The binder covers a face of a plasmid stabilization protein from Rhodospirillales that is made mostly of strands and their adjoining loops, with a helix at one edge. Nonpolar side chains lie here among lysines, arginines and acidic residues. Nothing is measured in a laboratory: the structures are computed, and every outcome is a prediction drawn from them.

Target sequence: MGKHLDMKVELTKVAQKGLAKMPAKSRAALLGKLQAVAAAPFARHAFDVKALKGVQDTFRIRQGDWRAVYRVVRVEDSILVLIIDVRGEVYE

The starting design, an 80-residue minibinder: MSEEERVESRSYHFRAVLIVGVLTGDPEAIREARREGLDTPEAIERFARRVRREYPEFVEVALEMARSGLSAREIYRRLA

Structure prediction before any mutation:
Amino acid sequence: MGKHLDMKVELTKVAQKGLAKMPAKSRAALLGKLQAVAAAPFARHAFDVKALKGVQDTFRIRQGDWRAVYRVVRVEDSILVLIIDVRGEVYE
Amino acid sequence: MSEEERVESRSYHFRAVLIVGVLTGDPEAIREARREGLDTPEAIERFARRVRREYPEFVEVALEMARSGLSAREIYRRLA
């Protein structure tokens, strides 16, 4: 297989802070999902990954009440996790 | 305790989408900002600067979504 089978997972500073806030079980599960998407960024996965409308190569993963938004950065052969946080309240 | 403290207790997703909606003139987001205590131009500007400094990449995604025609509510639903 080629040397670009897996993309690197990189996190912004704010995403690192969000990851550190996660309970250990949820954090491990989310990291596993991030590694899975980095290995096959455009494949269908068994977990909840959605492409965001209105932007290119940007996706959201759900893990329990937590959300991770990441962008596939093709020129860097990486996914960049932009933010990790709990679902906020809806507009009411 | 400042009026901005109510908004600051909300998630990053809520805060980023709220400020993007206000900056792009979304009337529902503007009403929500007022309910959260952001009821003067100075308060809004201070909060917008902080949010854009803290999550610049995420704010850019939300702005791109708004520029594509999505309302603040629709952006929030897709990020939530």

Each variant carries one substitution in the running best, which at first is the starting design.

Q: Binder Tyr76, in helix 6, hydrogen-bonds to the backbone of target Gly88 and Glu89 and rests against Glu89 and Val90. Would ordering Tyr76Val give me a better binder than I have now?

A: No, the prediction is an equivalent binder, so Tyr76 stays. Valine makes no lasting target contact, while binder Met65 picks up target Val55. The tyrosine's hydrogen bonds apparently contribute little net benefit.

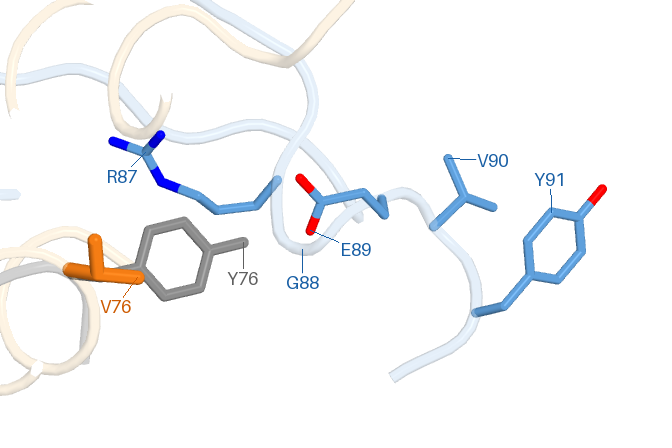
Tyr76Val beside target Arg87 to Tyr91, with the old side chain gray, the new one orange and target residues blue. Only one of the repeated predictions is pictured each time, with dashes for its possible hydrogen bonds; the text goes by what most predictions agree on, which may be fewer bonds.

Q: Binder Met65, in helix 5, lies against target Leu52. In terms of binding, is Met65Phe an improvement or a regression?

A: A large predicted regression. The binder can no longer be placed reliably, so there are no contacts to interpret. A rigid ring may not fit where flexible methionine does.

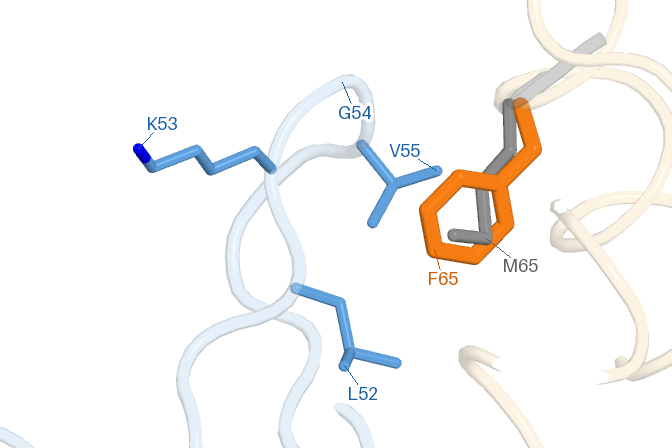
Met65Phe with target Leu52, Lys53, Gly54 and Val55.

Q: Binder His13, in helix 2, touches target Asp85 and hydrogen-bonds to the backbone of Val86. Could you say whether His13Tyr is favourable for binding?

A: Yes, it is predicted to be favourable, and this variant becomes the running best. Tyrosine hydrogen-bonds to the backbone of target Arg67 and nestles against Arg67, Val69, Ile83, Asp85 and Val86, with smaller contact changes elsewhere. The longer aromatic side chain probably helps by covering nonpolar strand surface while giving its hydroxyl a partner.

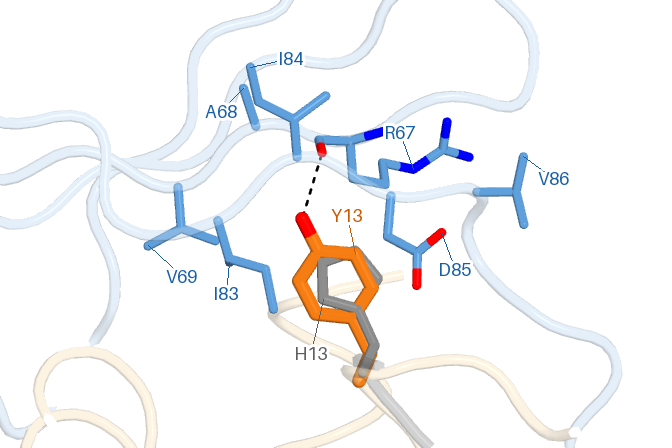
His13Tyr with target Arg67 to Val69 and Ile83 to Val86.

Q: Binder Val61, in helix 5, meets target Val55, Thr58 and Leu82. After Val61Ile, does the binder hold the target more or less avidly?

A: Much less avidly, the prediction suggests. Isoleucine keeps the same neighbours, but binder Glu57 loses target Thr12 and binder Ser68 loses target Gly54. The extra carbon may wedge the helix away from a site that valine already fills.

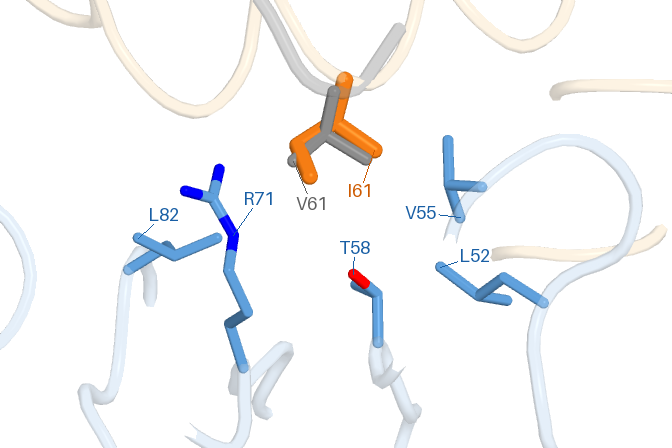
Val61Ile among target Leu52, Val55, Thr58, Arg71 and Leu82.

Q: Binder Met65 now touches both Leu52 and Val55 of the target. Would ordering Met65Leu get me a better binder?

A: No, a far worse one is expected. Leucine retains Val55 but loses Leu52, and binder Arg78 and Leu79 slip off target Lys53 and Leu52, respectively. Taken with the phenylalanine result, this suggests that the site needs methionine's slender, flexible reach as well as its hydrophobicity.

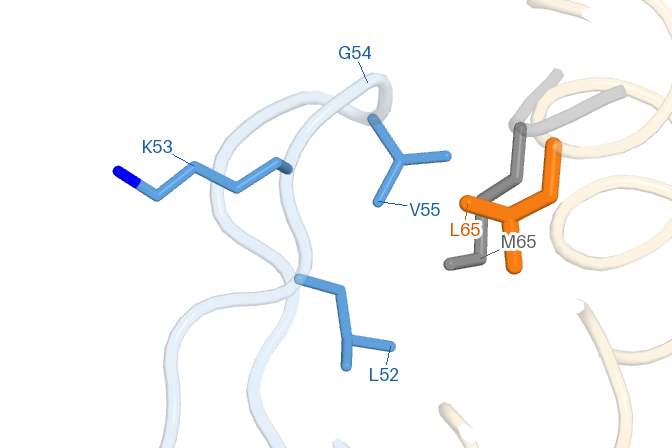
Met65Leu alongside target Leu52 to Val55.

Q: Binder Arg78, in helix 6, presses against target Lys53, bringing like charges together. Is Arg78Ile an improvement or a regression over the running best?

A: A large regression, as modelled. The binder settles differently, with Ile78 touching target Val69 and making a backbone hydrogen bond to Arg67. Removing the repulsion is evidently not enough; a branched hydrophobic residue probably suits the charged surroundings of Lys53 poorly.

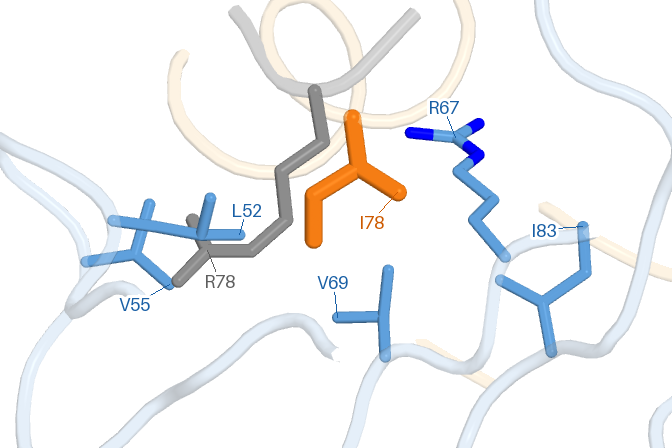
Arg78Ile, with the old binder laid onto the new pose, and target Leu52, Val55, Arg67, Val69 and Ile83.

Q: Binder Ser11, in a loop, only grazes target Asp85 to Gly88. Is Ser11Leu a favourable change for binding?

A: No, it is predicted to be unfavourable. Leucine settles on target Gly88 and binder Glu57 regains target Leu82, but binder Tyr13 loses Ile83 and binder Val61 loses Leu82. The added bulk may disturb more useful packing on the strand.

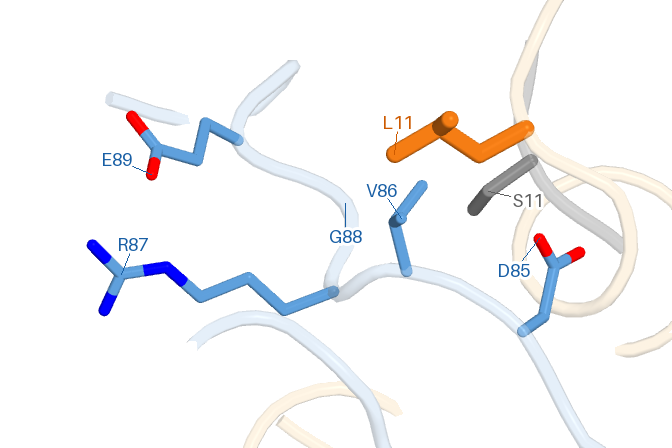
Ser11Leu next to target Asp85 to Glu89.

Q: Binder Tyr13 hydrogen-bonds to the target's Arg67 backbone and covers Arg67, Val69, Ile83, Asp85 and Val86. After Tyr13Arg, is binding more or less avid?

A: Far less avid, by the prediction. Arginine forms a salt bridge and a backbone hydrogen bond with target Asp85, yet gives up Val69, Val86 and the hydrogen bond to Arg67. Binder Tyr12 also stops packing against Asp85. An ion pair seems a poor exchange for the ring's coverage, especially as it puts a positive charge beside target Arg67.

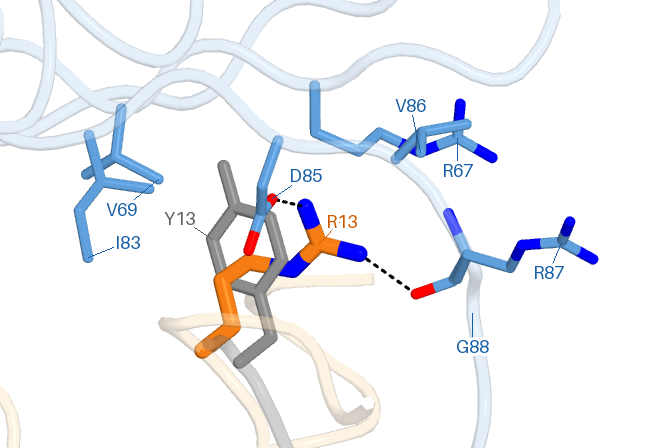
Tyr13Arg with target Arg67, Val69, Ile83 and Asp85 to Gly88.

Q: Binder Arg78 still sits against the like-charged target Lys53. Would ordering Arg78Glu give me a better binder?

A: Yes, a better binder is predicted, and it becomes the running best, with Tyr13 retained. Glutamate forms salt bridges with target Lys50 and Lys53, stays packed against Lys53, and makes backbone-mediated hydrogen bonds with both. Turning repulsion into attraction is the likely reason, a benefit isoleucine cannot offer.

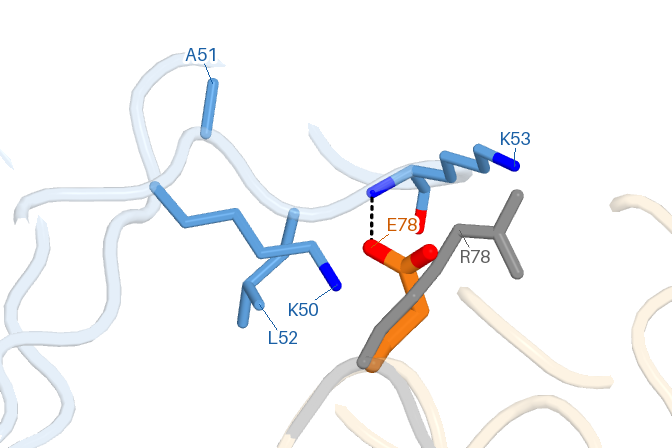
Arg78Glu beside target Lys50, Ala51, Leu52 and Lys53.

Q: Binder Glu78 now pairs with target Lys50 and Lys53. In terms of binding, is Glu78Ala an improvement or a regression?

A: A predicted regression. Alanine merely brushes target Lys50, Leu52 and Arg60, and the salt bridges vanish. This suggests that glutamate contributes through its own interactions, beyond simply displacing arginine.

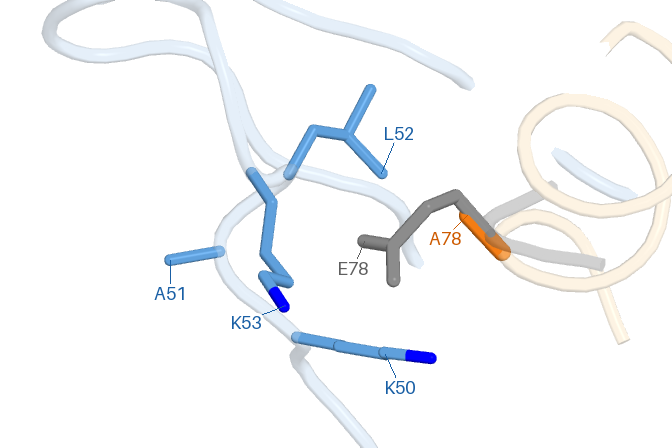
Glu78Ala with target Lys50 to Lys53.

Q: Binder Leu70, in the loop between helices 5 and 6, leans on target Lys53. Could you say whether Leu70Asp favours binding?

A: No, it is computed to be strongly unfavourable. Aspartate hardly reaches Lys53 and forms no salt bridge, while binder Met65 loses target Val55 and binder Ser68 loses target Gly54. Leucine probably packs on the lysine's hydrocarbon stem, so a nearby positive charge does not automatically call for an acid.

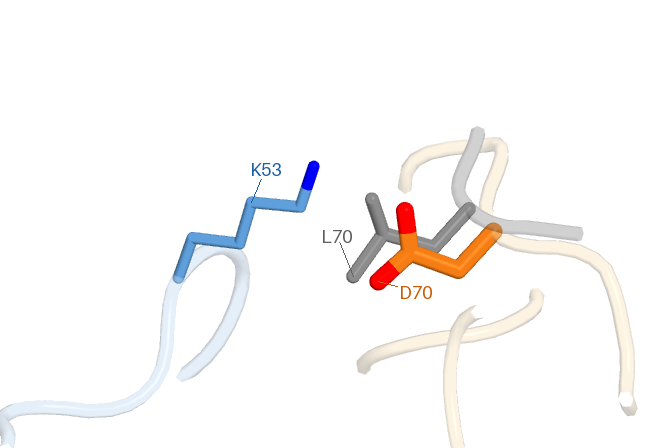
Leu70Asp beside target Lys53.

Q: Binder Ala80, the last residue, hydrogen-bonds through its backbone to target Arg62 and Arg67. After Ala80Gln, does the binder attach more or less avidly?

A: Less avidly, in the prediction. The same hydrogen bonds persist and glutamine adds nothing new, so the contacts do not explain the decline.

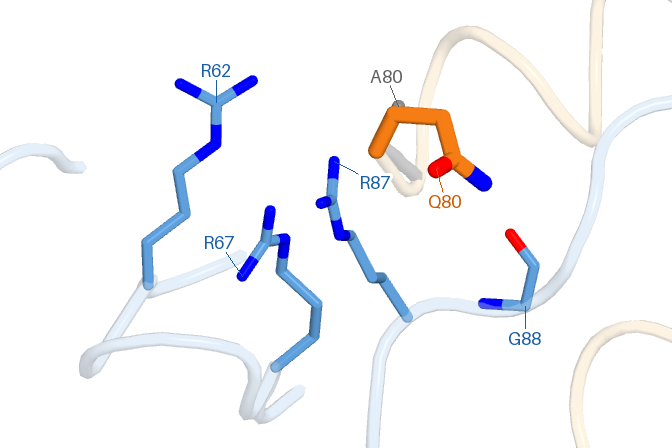
Ala80Gln with target Arg62, Arg67, Arg87 and Gly88.

Q: Binder Glu57, in helix 5, rests on target Thr12 and Leu82. Would I get a better binder by ordering Glu57Ala?

A: No, a worse one is expected. Alanine loses Thr12 and scarcely touches Leu82, although binder Tyr76 gains target Glu89. A longer or more polar side chain may suit this position better.

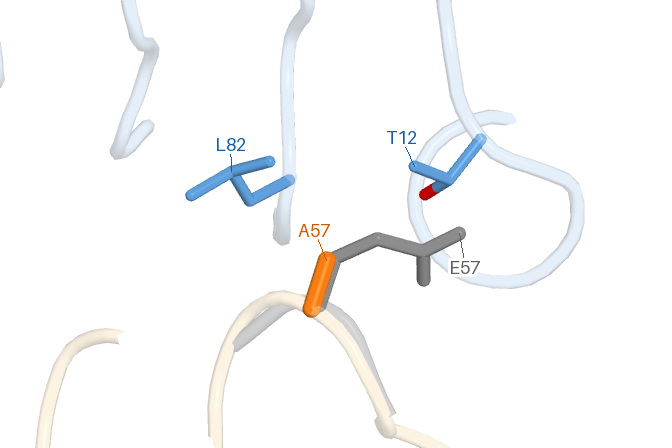
Glu57Ala near target Thr12 and Leu82.

Q: Again at binder Glu57, against target Thr12 and Leu82, is Glu57Gln an improvement or a regression?

A: Neither; it is predicted to perform on par, and Glu57 stays. The negative charge therefore seems dispensable. Glutamine only skims Thr12 and Leu82, so lost packing alone cannot explain the alanine result; length or polarity remains the likelier requirement.

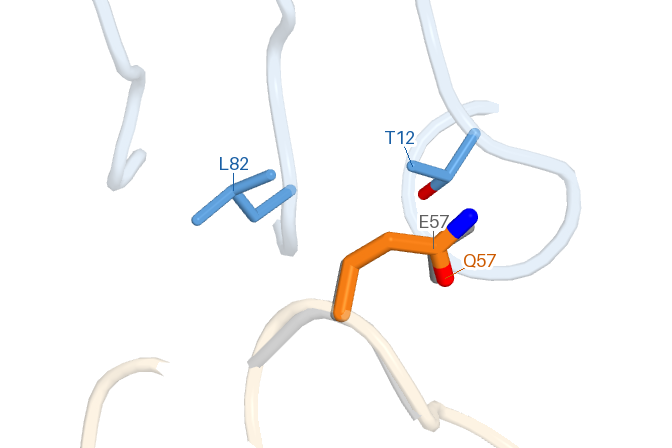
Glu57Gln near target Thr12 and Leu82.

Q: Binder Leu70 still rests on target Lys53. Is Leu70Phe favourable for binding?

A: No, the prediction is unfavourable. The ring touches target Lys53 and Gly54, and binder Ser68 and Tyr76 gain hydrogen bonds to the backbone of target Gly54 and Glu89, respectively. However, binder Met65 loses target Val55, as it does with aspartate here. Leucine's size and shape may be what keeps that neighbouring packing in place.

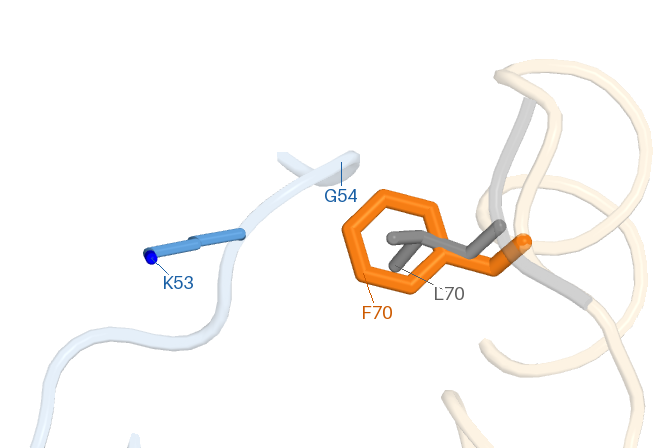
Leu70Phe against target Lys53 and Gly54.

Q: Binder Leu18, in helix 2, makes only glancing contact with target Tyr91. After Leu18Phe, is the target bound more or less avidly?

A: Less avidly, the modelling suggests. Phenylalanine finds no stable target contact. Binder Phe14 gains target Tyr91 and binder Tyr13 gains Arg87, but Tyr13 loses Val69, Ile83 and its hydrogen bond to Arg67. The larger residue probably acts indirectly, shifting Tyr13 out of its site.

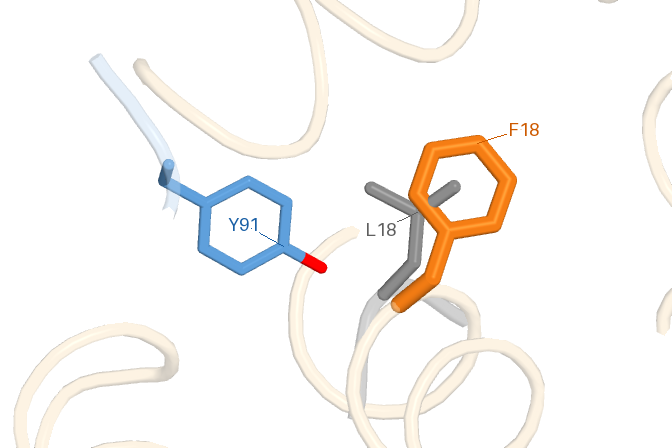
Leu18Phe near target Tyr91.

The best design overall is His13Tyr/Arg78Glu, which is predicted to be far better than the start and has a confidently modelled interface.

Final sequence: MSEEERVESRSYYFRAVLIVGVLTGDPEAIREARREGLDTPEAIERFARRVRREYPEFVEVALEMARSGLSAREIYRELA

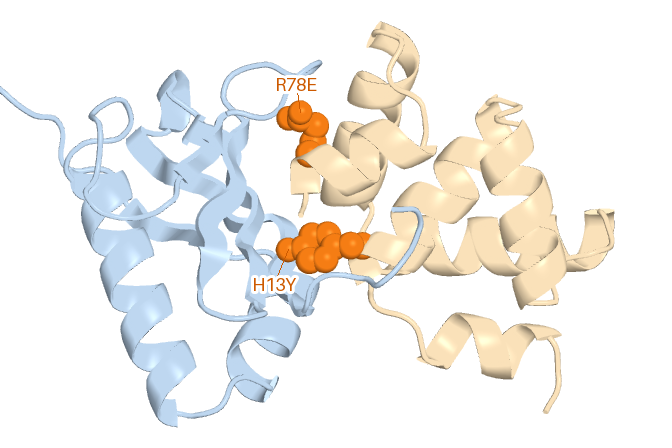
The whole final complex, with the target pale blue, the binder pale orange and the side chains that differ from the start as orange spheres.

For this target, the predictions favor tyrosine at binder position 13, covering target Val69 and Ile83 and reaching the Arg67 backbone, and glutamate at 78, paired with target Lys50 and Lys53. They also favor closely fitted nonpolar residues: binder Val61 against target Thr58 and Leu82, flexible binder Met65 against target Leu52 and Val55, and binder Leu70 on target Lys53. Position 57 accepts glutamate or glutamine, and valine can replace Tyr76, at least in the starting design. Binder Tyr12 and Phe58 also lie on target Ile83, and binder Glu64 pairs with target Arg71, but their importance is untested.

The predictions argue against extra bulk at binder positions 11, 18, 61, 70 and 80, against leucine or phenylalanine at 65, and against trimming 57 or 78 to alanine. Arginine or isoleucine at 78 is likewise best avoided. Charge appears useful where it reaches its partner without sacrificing packing, as with Glu78, and costly where it replaces a well-fitted side chain, as with arginine at 13 or aspartate at 70.